The target is an Lrp/AsnC ligand binding domain-containing protein from Phyllobacteriaceae.

Target sequence: MKPVFVQLRCQPGKTYEVADALYKREIASELYSTSGDYDLLLKVYIEDGVDVGKFINDNVANIPGIVRSLTTLTFRAF

Starting antibody Fv, numbered sequentially along each chain: VH: EVQLVESGGGLIQPGGSLRLSCAASGLTLSSHYMHWVRQAPGKGLEWVSVLLIGGDTKYADSVKGRFTISRNNSKNTLYLQMNSLRAEDTAIYYCARSEYLALASWGQGTLVTVSS VL: DIQMTQSPSSVSASVGDRVTITCRASQGIRDRLAWYQQKPGKAPQLLIYAASKLQSGVPPRFSGSGSGTDFTLTITSLQPEDFASYYCQQSFGGYISTFGGGTKVEIK

This is the structural model for those sequences.
Amino acid sequence: MKPVFVQLRCQPGKTYEVADALYKREIASELYSTSGDYDLLLKVYIEDGVDVGKFINDNVANIPGIVRSLTTLTFRAF
Amino acid sequence: EVQLVESGGGLIQPGGSLRLSCAASGLTLSSHYMHWVRQAPGKGLEWVSVLLIGGDTKYADSVKGRFTISRNNSKNTLYLQMNSLRAEDTAIYYCARSEYLALASWGQGTLVTVSS
Amino acid sequence: DIQMTQSPSSVSASVGDRVTITCRASQGIRDRLAWYQQKPGKAPQLLIYAASKLQSGVPPRFSGSGSGTDFTLTITSLQPEDFASYYCQQSFGGYISTFGGGTKVEIK
């Protein structure tokens, strides 16, 4: 099981509501507010054999207040 | 249907060590946040620890450095390793699965008694 | 660390009575509050999550309200099976959790 990182850009004033929804879904291993082009950085672990794109669409991207997301798969930890 | 069954409780002297087990059925442990909660005789509930999906852990201050939560995915079993036990650790220990930030499923508990 | 102050510590009541139990958090916890029922010799059972949402299988005479720091569990018509201990729990921030001190509901 390897981590997947998701960066989220939120509507102005909606970042805390999006973060609260992510906590309540109990999918986050880590969740941070960030500077730059995105507002949140989410780390999740996804079970082997699960379609990552579908998982993100079903559990993250459908939260009200998200403008766009960027999903980064990982290959190797150093 | 979700079942959680704790075991490994018993009588131990102060300073001793004990490992509790929580066998799960009806769920895959690695897909859920799993908790330990304890209750001293005649007292209220005290949260002890959580194991997150990716393996990250959190502990109550009262047990940090002495207790370790872990799991074995192939056995679908949660563990609590308890070291340097003290009299105030005497309690029934429950494992629980959270859902929507609440403890939706509980085992029946296992009693740990720490006394001379 | 968020402290949960639960009151009263005990209440004597009769079947049919309305019972109200309160929890106060030492800081704002939004709606991240759960209520549990525990009968003697048994594990706790979840009643209410997210401050006001009823867990599946819980009778509608149980209700929860509040947000921020002040929360209430209400039993609108006490039944014989409701004589038990009740606990609130916060789950705000960092996955670290704390329980209130409990309320014992006893037969008058």

All structures and binding effects here are computed rather than measured, so they may be mistaken.

## Round 1

What happens on changing heavy-chain leucine 101 to isoleucine in CDR-H3 and light-chain arginine 32 to tyrosine in CDR-L1? The variant is predicted to bind more tightly and becomes the best design so far.

Like the leucine, Ile101 lies against target Tyr23, Lys24 and Glu26, with a backbone hydrogen bond to Glu26. Tyr32 replaces a salt bridge to target Asp20 with a hydrogen bond and extends its packing from Tyr23 to Asp20 and Lys24. Light-chain Gly94 and Tyr95 gain hydrogen bonds to target Tyr23, while light-chain Arg30 loses its salt bridge to Asp20. Broader packing may outweigh the lost charge pairs, though neither substitution is tested alone.

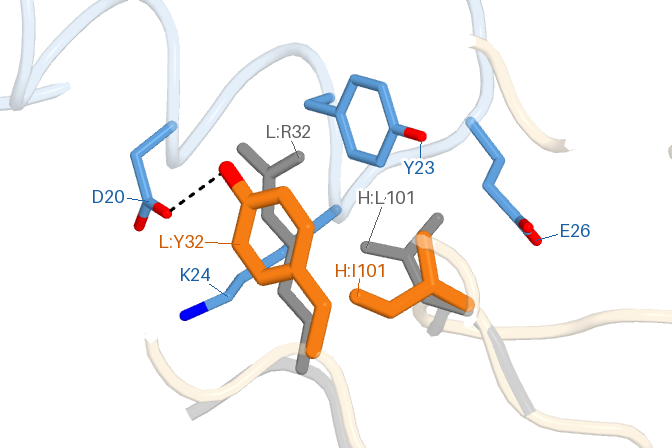
Heavy-chain leucine 101 to isoleucine and light-chain arginine 32 to tyrosine, with old side chains gray, new ones orange, and target Asp20, Tyr23, Lys24 and Glu26 blue. Throughout, dashed lines are the polar contacts of just the one model drawn; some don't hold up in repeat predictions, and the text doesn't count them.

## Round 2

How does the design fare with heavy-chain isoleucine 101 to alanine and, in CDR-L3, light-chain serine 91 to threonine? Predicted affinity is lower than for the best design so far.

Ala101 keeps the backbone hydrogen bond, but its methyl group seems too short to pack against target Tyr23, Lys24 and Glu26. Light-chain Thr91 and Tyr95 also each lose a hydrogen bond to Tyr23, so both substitutions could contribute.

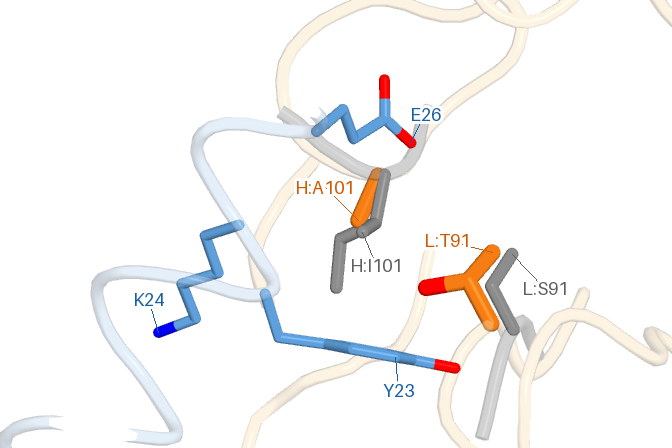
Heavy-chain isoleucine 101 to alanine and light-chain serine 91 to threonine, beside target Tyr23, Lys24 and Glu26.

## Round 3

What about heavy-chain isoleucine 101 to arginine with light-chain phenylalanine 92 to tyrosine in CDR-L3? The pair ranks lower and is set aside.

Arg101 retains the old contacts, adding a salt bridge to target Glu26 and a hydrogen bond to Tyr23. Either ring at position 92 only grazes Tyr23, and light-chain Ser91 and Tyr95 lose hydrogen bonds to it. Those losses, or the cost of burying a charge, may outweigh the gains.

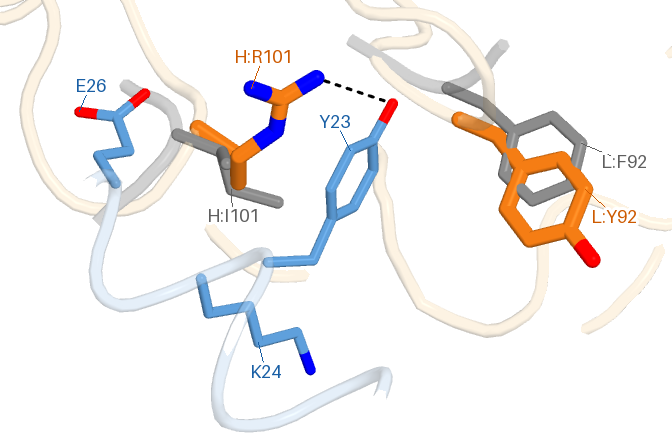
Heavy-chain isoleucine 101 to arginine and light-chain phenylalanine 92 to tyrosine, near target Tyr23, Lys24 and Glu26.

## Round 4

What does heavy-chain alanine 104 to aspartate do in CDR-H3? It is expected to hurt binding, so alanine stays.

Neither residue has a lasting contact with the target. However, light-chain Gly94 and Tyr95 lose hydrogen bonds to target Tyr23, and Tyr95 bonds to the backbone of target Ala28 instead. The new charge may act indirectly by shifting the loops.

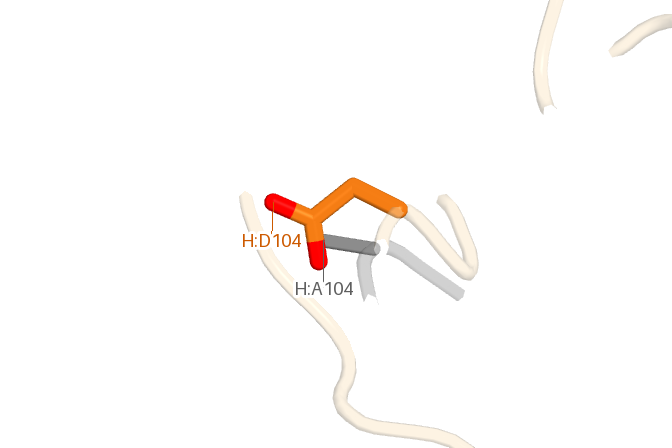
Heavy-chain alanine 104 to aspartate, with no target residue near enough to draw.

## Round 5

What follows from heavy-chain glycine 54 to methionine in CDR-H2 and light-chain tyrosine 32 to histidine? This variant is predicted to bind much more weakly and is dropped.

Met54 reaches target Tyr45, which glycine hardly met. The smaller His32 ring keeps the hydrogen bond to target Asp20 but stops covering Lys24. Light-chain Arg30 regains its salt bridge to Asp20, while light-chain Tyr95 loses its hydrogen bonds to target Tyr23. A poorer fit against the target helix could be responsible, as could losing glycine's backbone freedom.

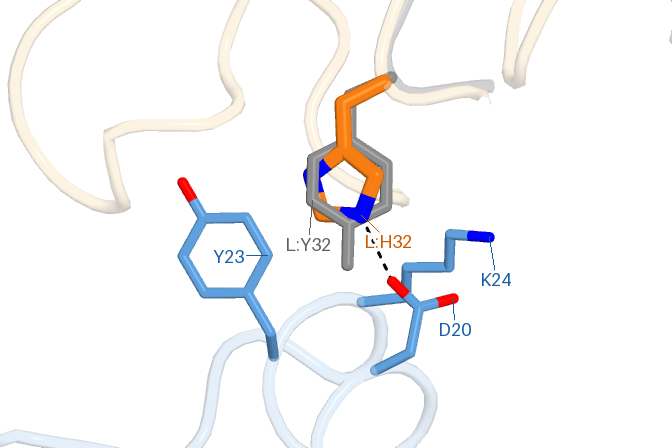
Light-chain tyrosine 32 to histidine, with target Asp20, Tyr23 and Lys24.

## Round 6

How do heavy-chain tyrosine 33 to arginine in CDR-H1 and heavy-chain isoleucine 101 to arginine perform together? They rank far below the best design so far.

Tyr33 had rested against target Glu26 and hydrogen-bonded to the backbone of Ala28, while Ile101 covered target Tyr23, Lys24 and Glu26. The variant cannot be placed reliably on the target, so its contacts offer no explanation.

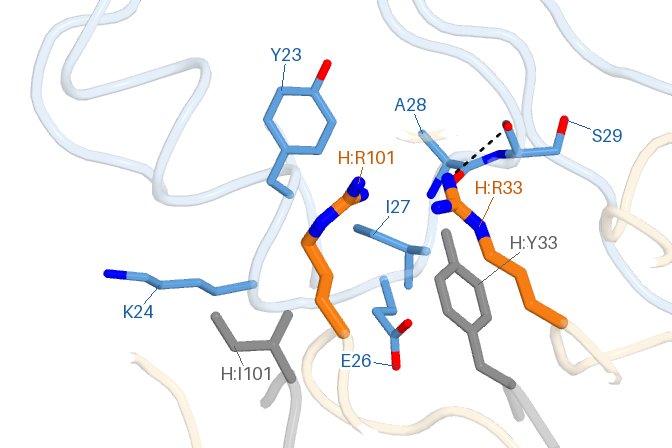
Heavy-chain tyrosine 33 to arginine and isoleucine 101 to arginine, with target residues including Tyr23, Glu26 and Ala28.

## Round 7

What if the heavy chain takes tyrosine 33 to isoleucine and glycine 54 to phenylalanine? The combination is predicted to be deleterious and is not kept.

Ile33 still meets target Glu26 but cannot hydrogen-bond to Ala28. Phe54 adds packing against target Ser29 and Tyr45, and light-chain Tyr95 settles against Glu26. Losing the ring at 33 or the flexibility at 54 may cost more than these contacts return.

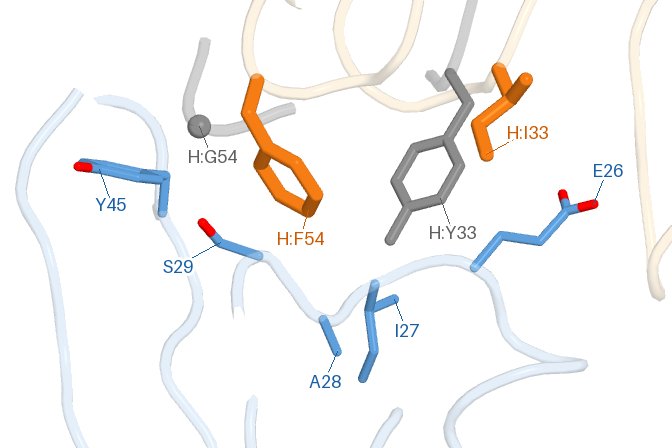
Heavy-chain tyrosine 33 to isoleucine and glycine 54 to phenylalanine, near target Glu26, Ala28, Ser29 and Tyr45.

## Round 8

What comes of heavy-chain serine 30 to asparagine and aspartate 56 to threonine, plus light-chain phenylalanine 92 to tyrosine and glycine 93 to valine? Predicted affinity is higher, and all four are carried forward.

In CDR-H1, Asn30 trades serine's hydrogen bond to target Glu47 for packing against Met1. In CDR-H2, Thr56 removes a negative charge near target Glu30, plausibly easing repulsion. In CDR-L3, Tyr92 gains a backbone hydrogen bond to target Tyr23, which Val93, like glycine, only brushes. No single substitution can take the credit.

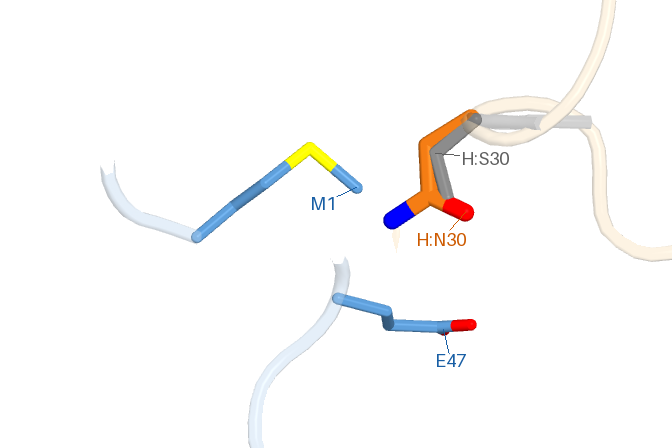
Heavy-chain serine 30 to asparagine, with target Met1 and Glu47.

## Round 9

How does the design respond to heavy-chain asparagine 30 to valine, tyrosine 33 to arginine and glycine 54 to leucine, with light-chain serine 91 to isoleucine? It ranks far lower, so the round 8 design stands.

The replaced residues had contacted target Met1, Tyr23, Glu26 and Ala28. No dependable bound arrangement emerges to show what becomes of those contacts. Arg33 is shared with round 6, which makes it a suspect without isolating it.

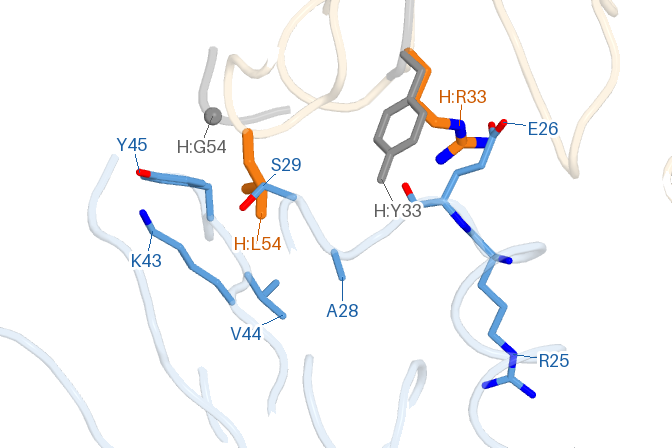
Heavy-chain tyrosine 33 to arginine and glycine 54 to leucine, overlaid on the earlier design's pose near target Glu26, Ala28, Ser29 and Tyr45.

## Round 10

What is the effect of heavy-chain isoleucine 101 to proline? Predicted affinity falls sharply, and isoleucine stays.

Proline still lies against target Tyr23, Lys24 and Glu26, but the backbone hydrogen bond to Glu26 disappears. Proline has no amide hydrogen to donate and also restricts the loop's shape, which together probably explain the loss.

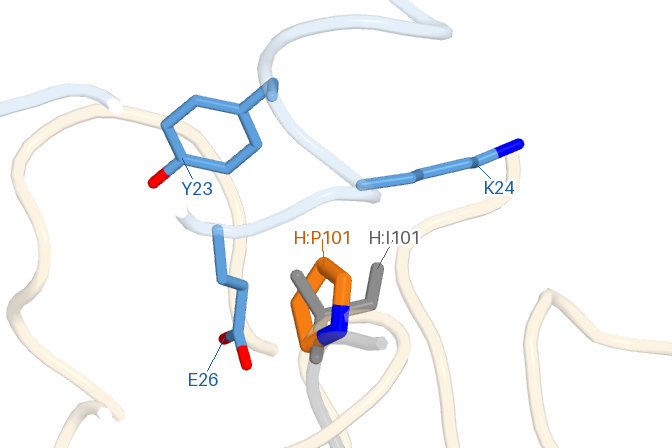
Heavy-chain isoleucine 101 to proline, beside target Tyr23, Lys24 and Glu26.

## Round 11

How does heavy-chain tyrosine 100 to glutamate fare in CDR-H3? The variant is predicted to bind more weakly than the best design so far.

Tyr100 rests against target Lys24, whereas glutamate scarcely reaches Lys24 or Glu26 and forms no salt bridge. A broad ring along the lysine's hydrocarbon stem appears more useful here than an opposite charge.

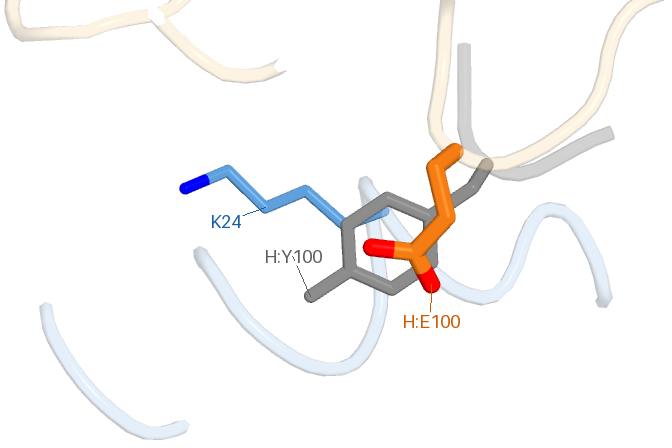
Heavy-chain tyrosine 100 to glutamate, with target Lys24.

## Round 12

What results from heavy-chain isoleucine 53 to valine, glycine 54 to glutamate, glutamate 99 to asparagine and isoleucine 101 to phenylalanine? The set is predicted to be strongly deleterious and is discarded.

In CDR-H2, marginal contacts become packing, with Val53 against target Met1 and Glu54 against target Ser29 and Tyr45. Asn99 and Phe101 preserve their predecessors' contacts. Elsewhere, heavy-chain Tyr33 and light-chain Ser91 lose hydrogen bonds to target Ala28 and Tyr23 respectively, and light-chain Tyr32 stops packing against Asp20. Added bulk may push these neighbors out of place.

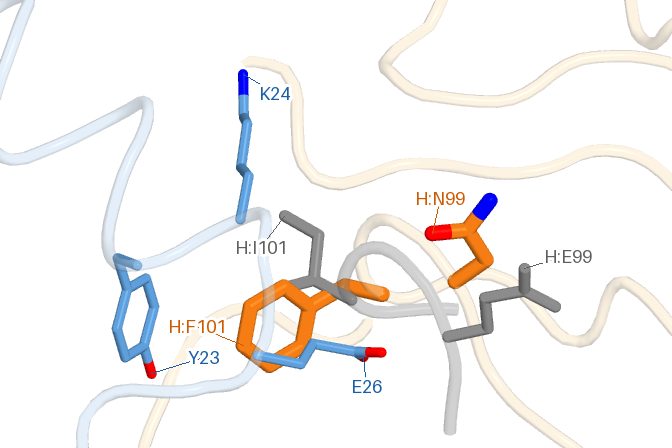
Heavy-chain isoleucine 101 to phenylalanine and glutamate 99 to asparagine, near target Tyr23, Lys24 and Glu26.

## Round 13

What does heavy-chain tyrosine 33 to phenylalanine do? It is predicted to be beneficial and joins the best design so far.

The ring stays against target Glu26, while removing the hydroxyl ends the hydrogen bond to the backbone of Ala28. The contacts alone do not explain the gain. Perhaps that bond never repaid the cost of stripping water from the hydroxyl.

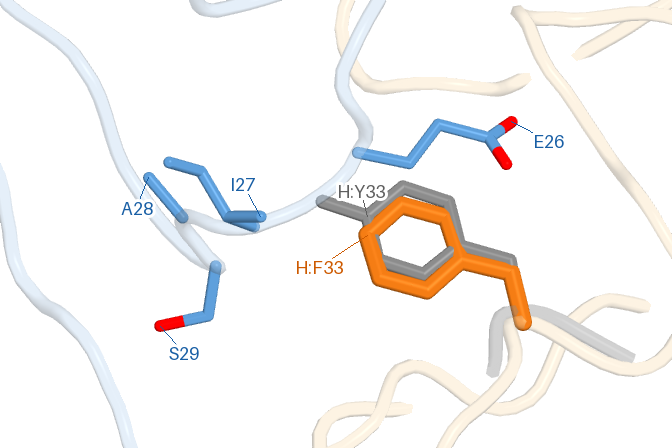
Heavy-chain tyrosine 33 to phenylalanine, with target Glu26, Ile27, Ala28 and Ser29.

## Round 14

How does heavy-chain alanine 104 to aspartate behave in this updated design? It again ranks lower and is left out.

Neither side chain engages the target steadily, and this time no contacts change elsewhere. The lost bonds of round 4 are therefore unlikely to be the whole explanation, and aspartate may simply suit this part of the antibody poorly.

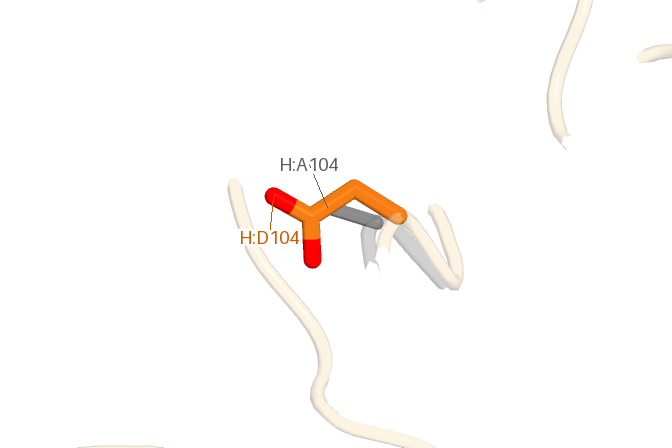
Heavy-chain alanine 104 to aspartate, with no target residue within drawing range.

## Round 15

What about heavy-chain asparagine 30 to isoleucine and tyrosine 100 to threonine? Together they are expected to hurt binding, and neither is kept.

Ile30 meets target Met1 as asparagine did, but the short Thr100 loses the ring's packing against target Lys24. The resemblance to round 11 suggests position 100 as the likelier cause.

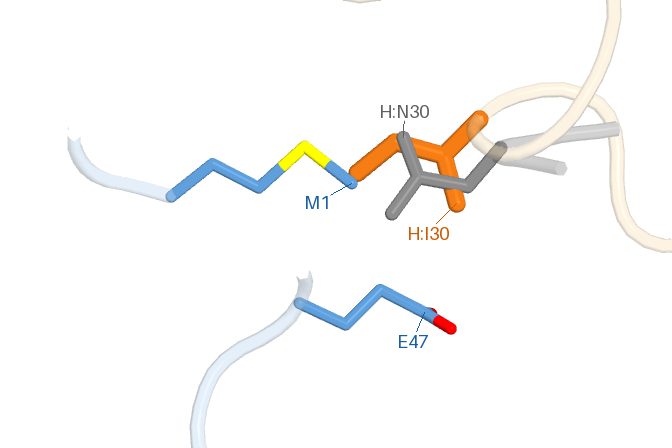
Heavy-chain asparagine 30 to isoleucine, beside target Met1 and Glu47.

## Round 16

What happens with heavy-chain phenylalanine 33 to methionine, glycine 54 to methionine and tyrosine 100 to tryptophan, plus light-chain arginine 30 to methionine? Predicted affinity is far below that of the best design so far.

Phe33 and Tyr100 had lain against target Glu26 and Lys24 respectively, while Gly54 and the CDR-L1 residue Arg30 sat at the fringe. Replacing both rings may disturb the fit, but the modelled complex is too uncertain to tell.

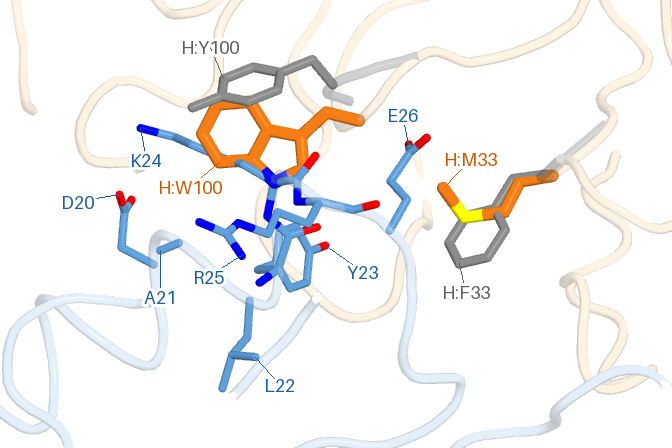
Heavy-chain tyrosine 100 to tryptophan and phenylalanine 33 to methionine, overlaid on the earlier design's pose beside target Asp20 through Glu26.

## Round 17

What follows from heavy-chain isoleucine 53 to valine and isoleucine 101 to leucine, with light-chain glycine 94 to tyrosine and serine 97 to threonine? The variant is predicted to bind more weakly and is not adopted.

Val53 and Leu101 keep the existing contacts, and position 97 remains without a stable one. In CDR-L3, Tyr94 packs against target Tyr23 in place of glycine's backbone hydrogen bond. Light-chain Tyr95 also shifts a hydrogen bond from the backbone of target Tyr23 to that of Ala28. This rearrangement is a plausible cause.

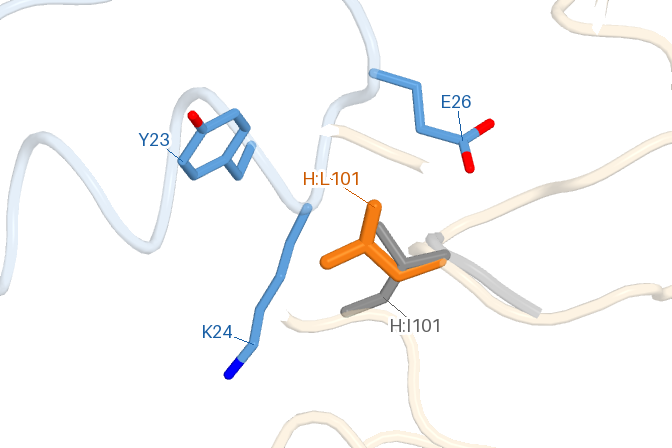
Heavy-chain isoleucine 101 to leucine, with target Tyr23, Lys24 and Glu26.

## What the predictions favor

The best design overall comes from round 13. It ranks far higher than the start, with moderate confidence in its predicted interface. Its heavy chain carries serine 30 to asparagine, tyrosine 33 to phenylalanine, aspartate 56 to threonine and leucine 101 to isoleucine. Its light chain carries arginine 32 to tyrosine, phenylalanine 92 to tyrosine and glycine 93 to valine.

Final sequence: VH: EVQLVESGGGLIQPGGSLRLSCAASGLTLNSHFMHWVRQAPGKGLEWVSVLLIGGTTKYADSVKGRFTISRNNSKNTLYLQMNSLRAEDTAIYYCARSEYIALASWGQGTLVTVSS VL: DIQMTQSPSSVSASVGDRVTITCRASQGIRDYLAWYQQKPGKAPQLLIYAASKLQSGVPPRFSGSGSGTDFTLTITSLQPEDFASYYCQQSYVGYISTFGGGTKVEIK

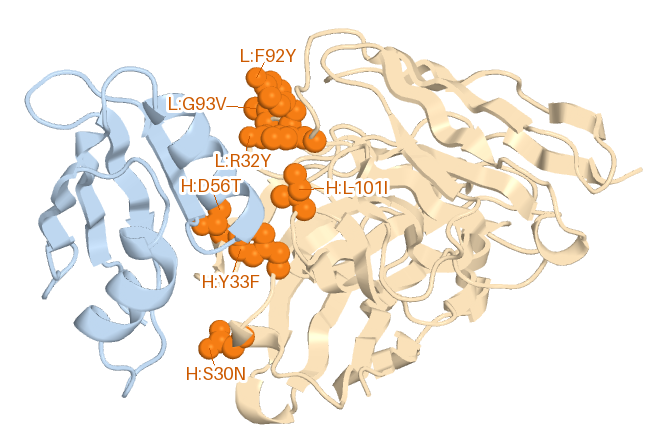
The final complex, with the target pale blue, the binder pale orange and side chains that differ from the start as orange spheres.

The predictions favor a binder that covers target Tyr23 and Lys24 on the helix and Glu26 in the following loop. On the heavy chain, that means a nonpolar ring at 33, tyrosine at 100, and a medium-sized hydrophobic residue such as isoleucine at 101, with its backbone free to bond to Glu26. Heavy-chain Ser98 also bonds to Glu26, while Asn30 and Ile53 cover target Met1. A neutral residue at heavy-chain 56 may help near target Glu30.

On the light chain, the favored design has Tyr32 spanning target Asp20, Tyr23 and Lys24, and Asp31 paired with Lys24. Light-chain positions 91, 92, 94 and 95 hold target Tyr23 through backbone hydrogen bonds.

The clearest things to avoid are heavy-chain Pro101, Glu100 and Asp104, each predicted to weaken binding on its own. Heavy-chain arginine at 33 or 101, and replacements for heavy-chain Gly54 or light-chain Ser91 and Gly94, also look unfavorable, though they appear only in combinations. Overall, the predictions favor preserving the fit around target Tyr23, Lys24 and Glu26 over adding charge pairs or bulk at its edge.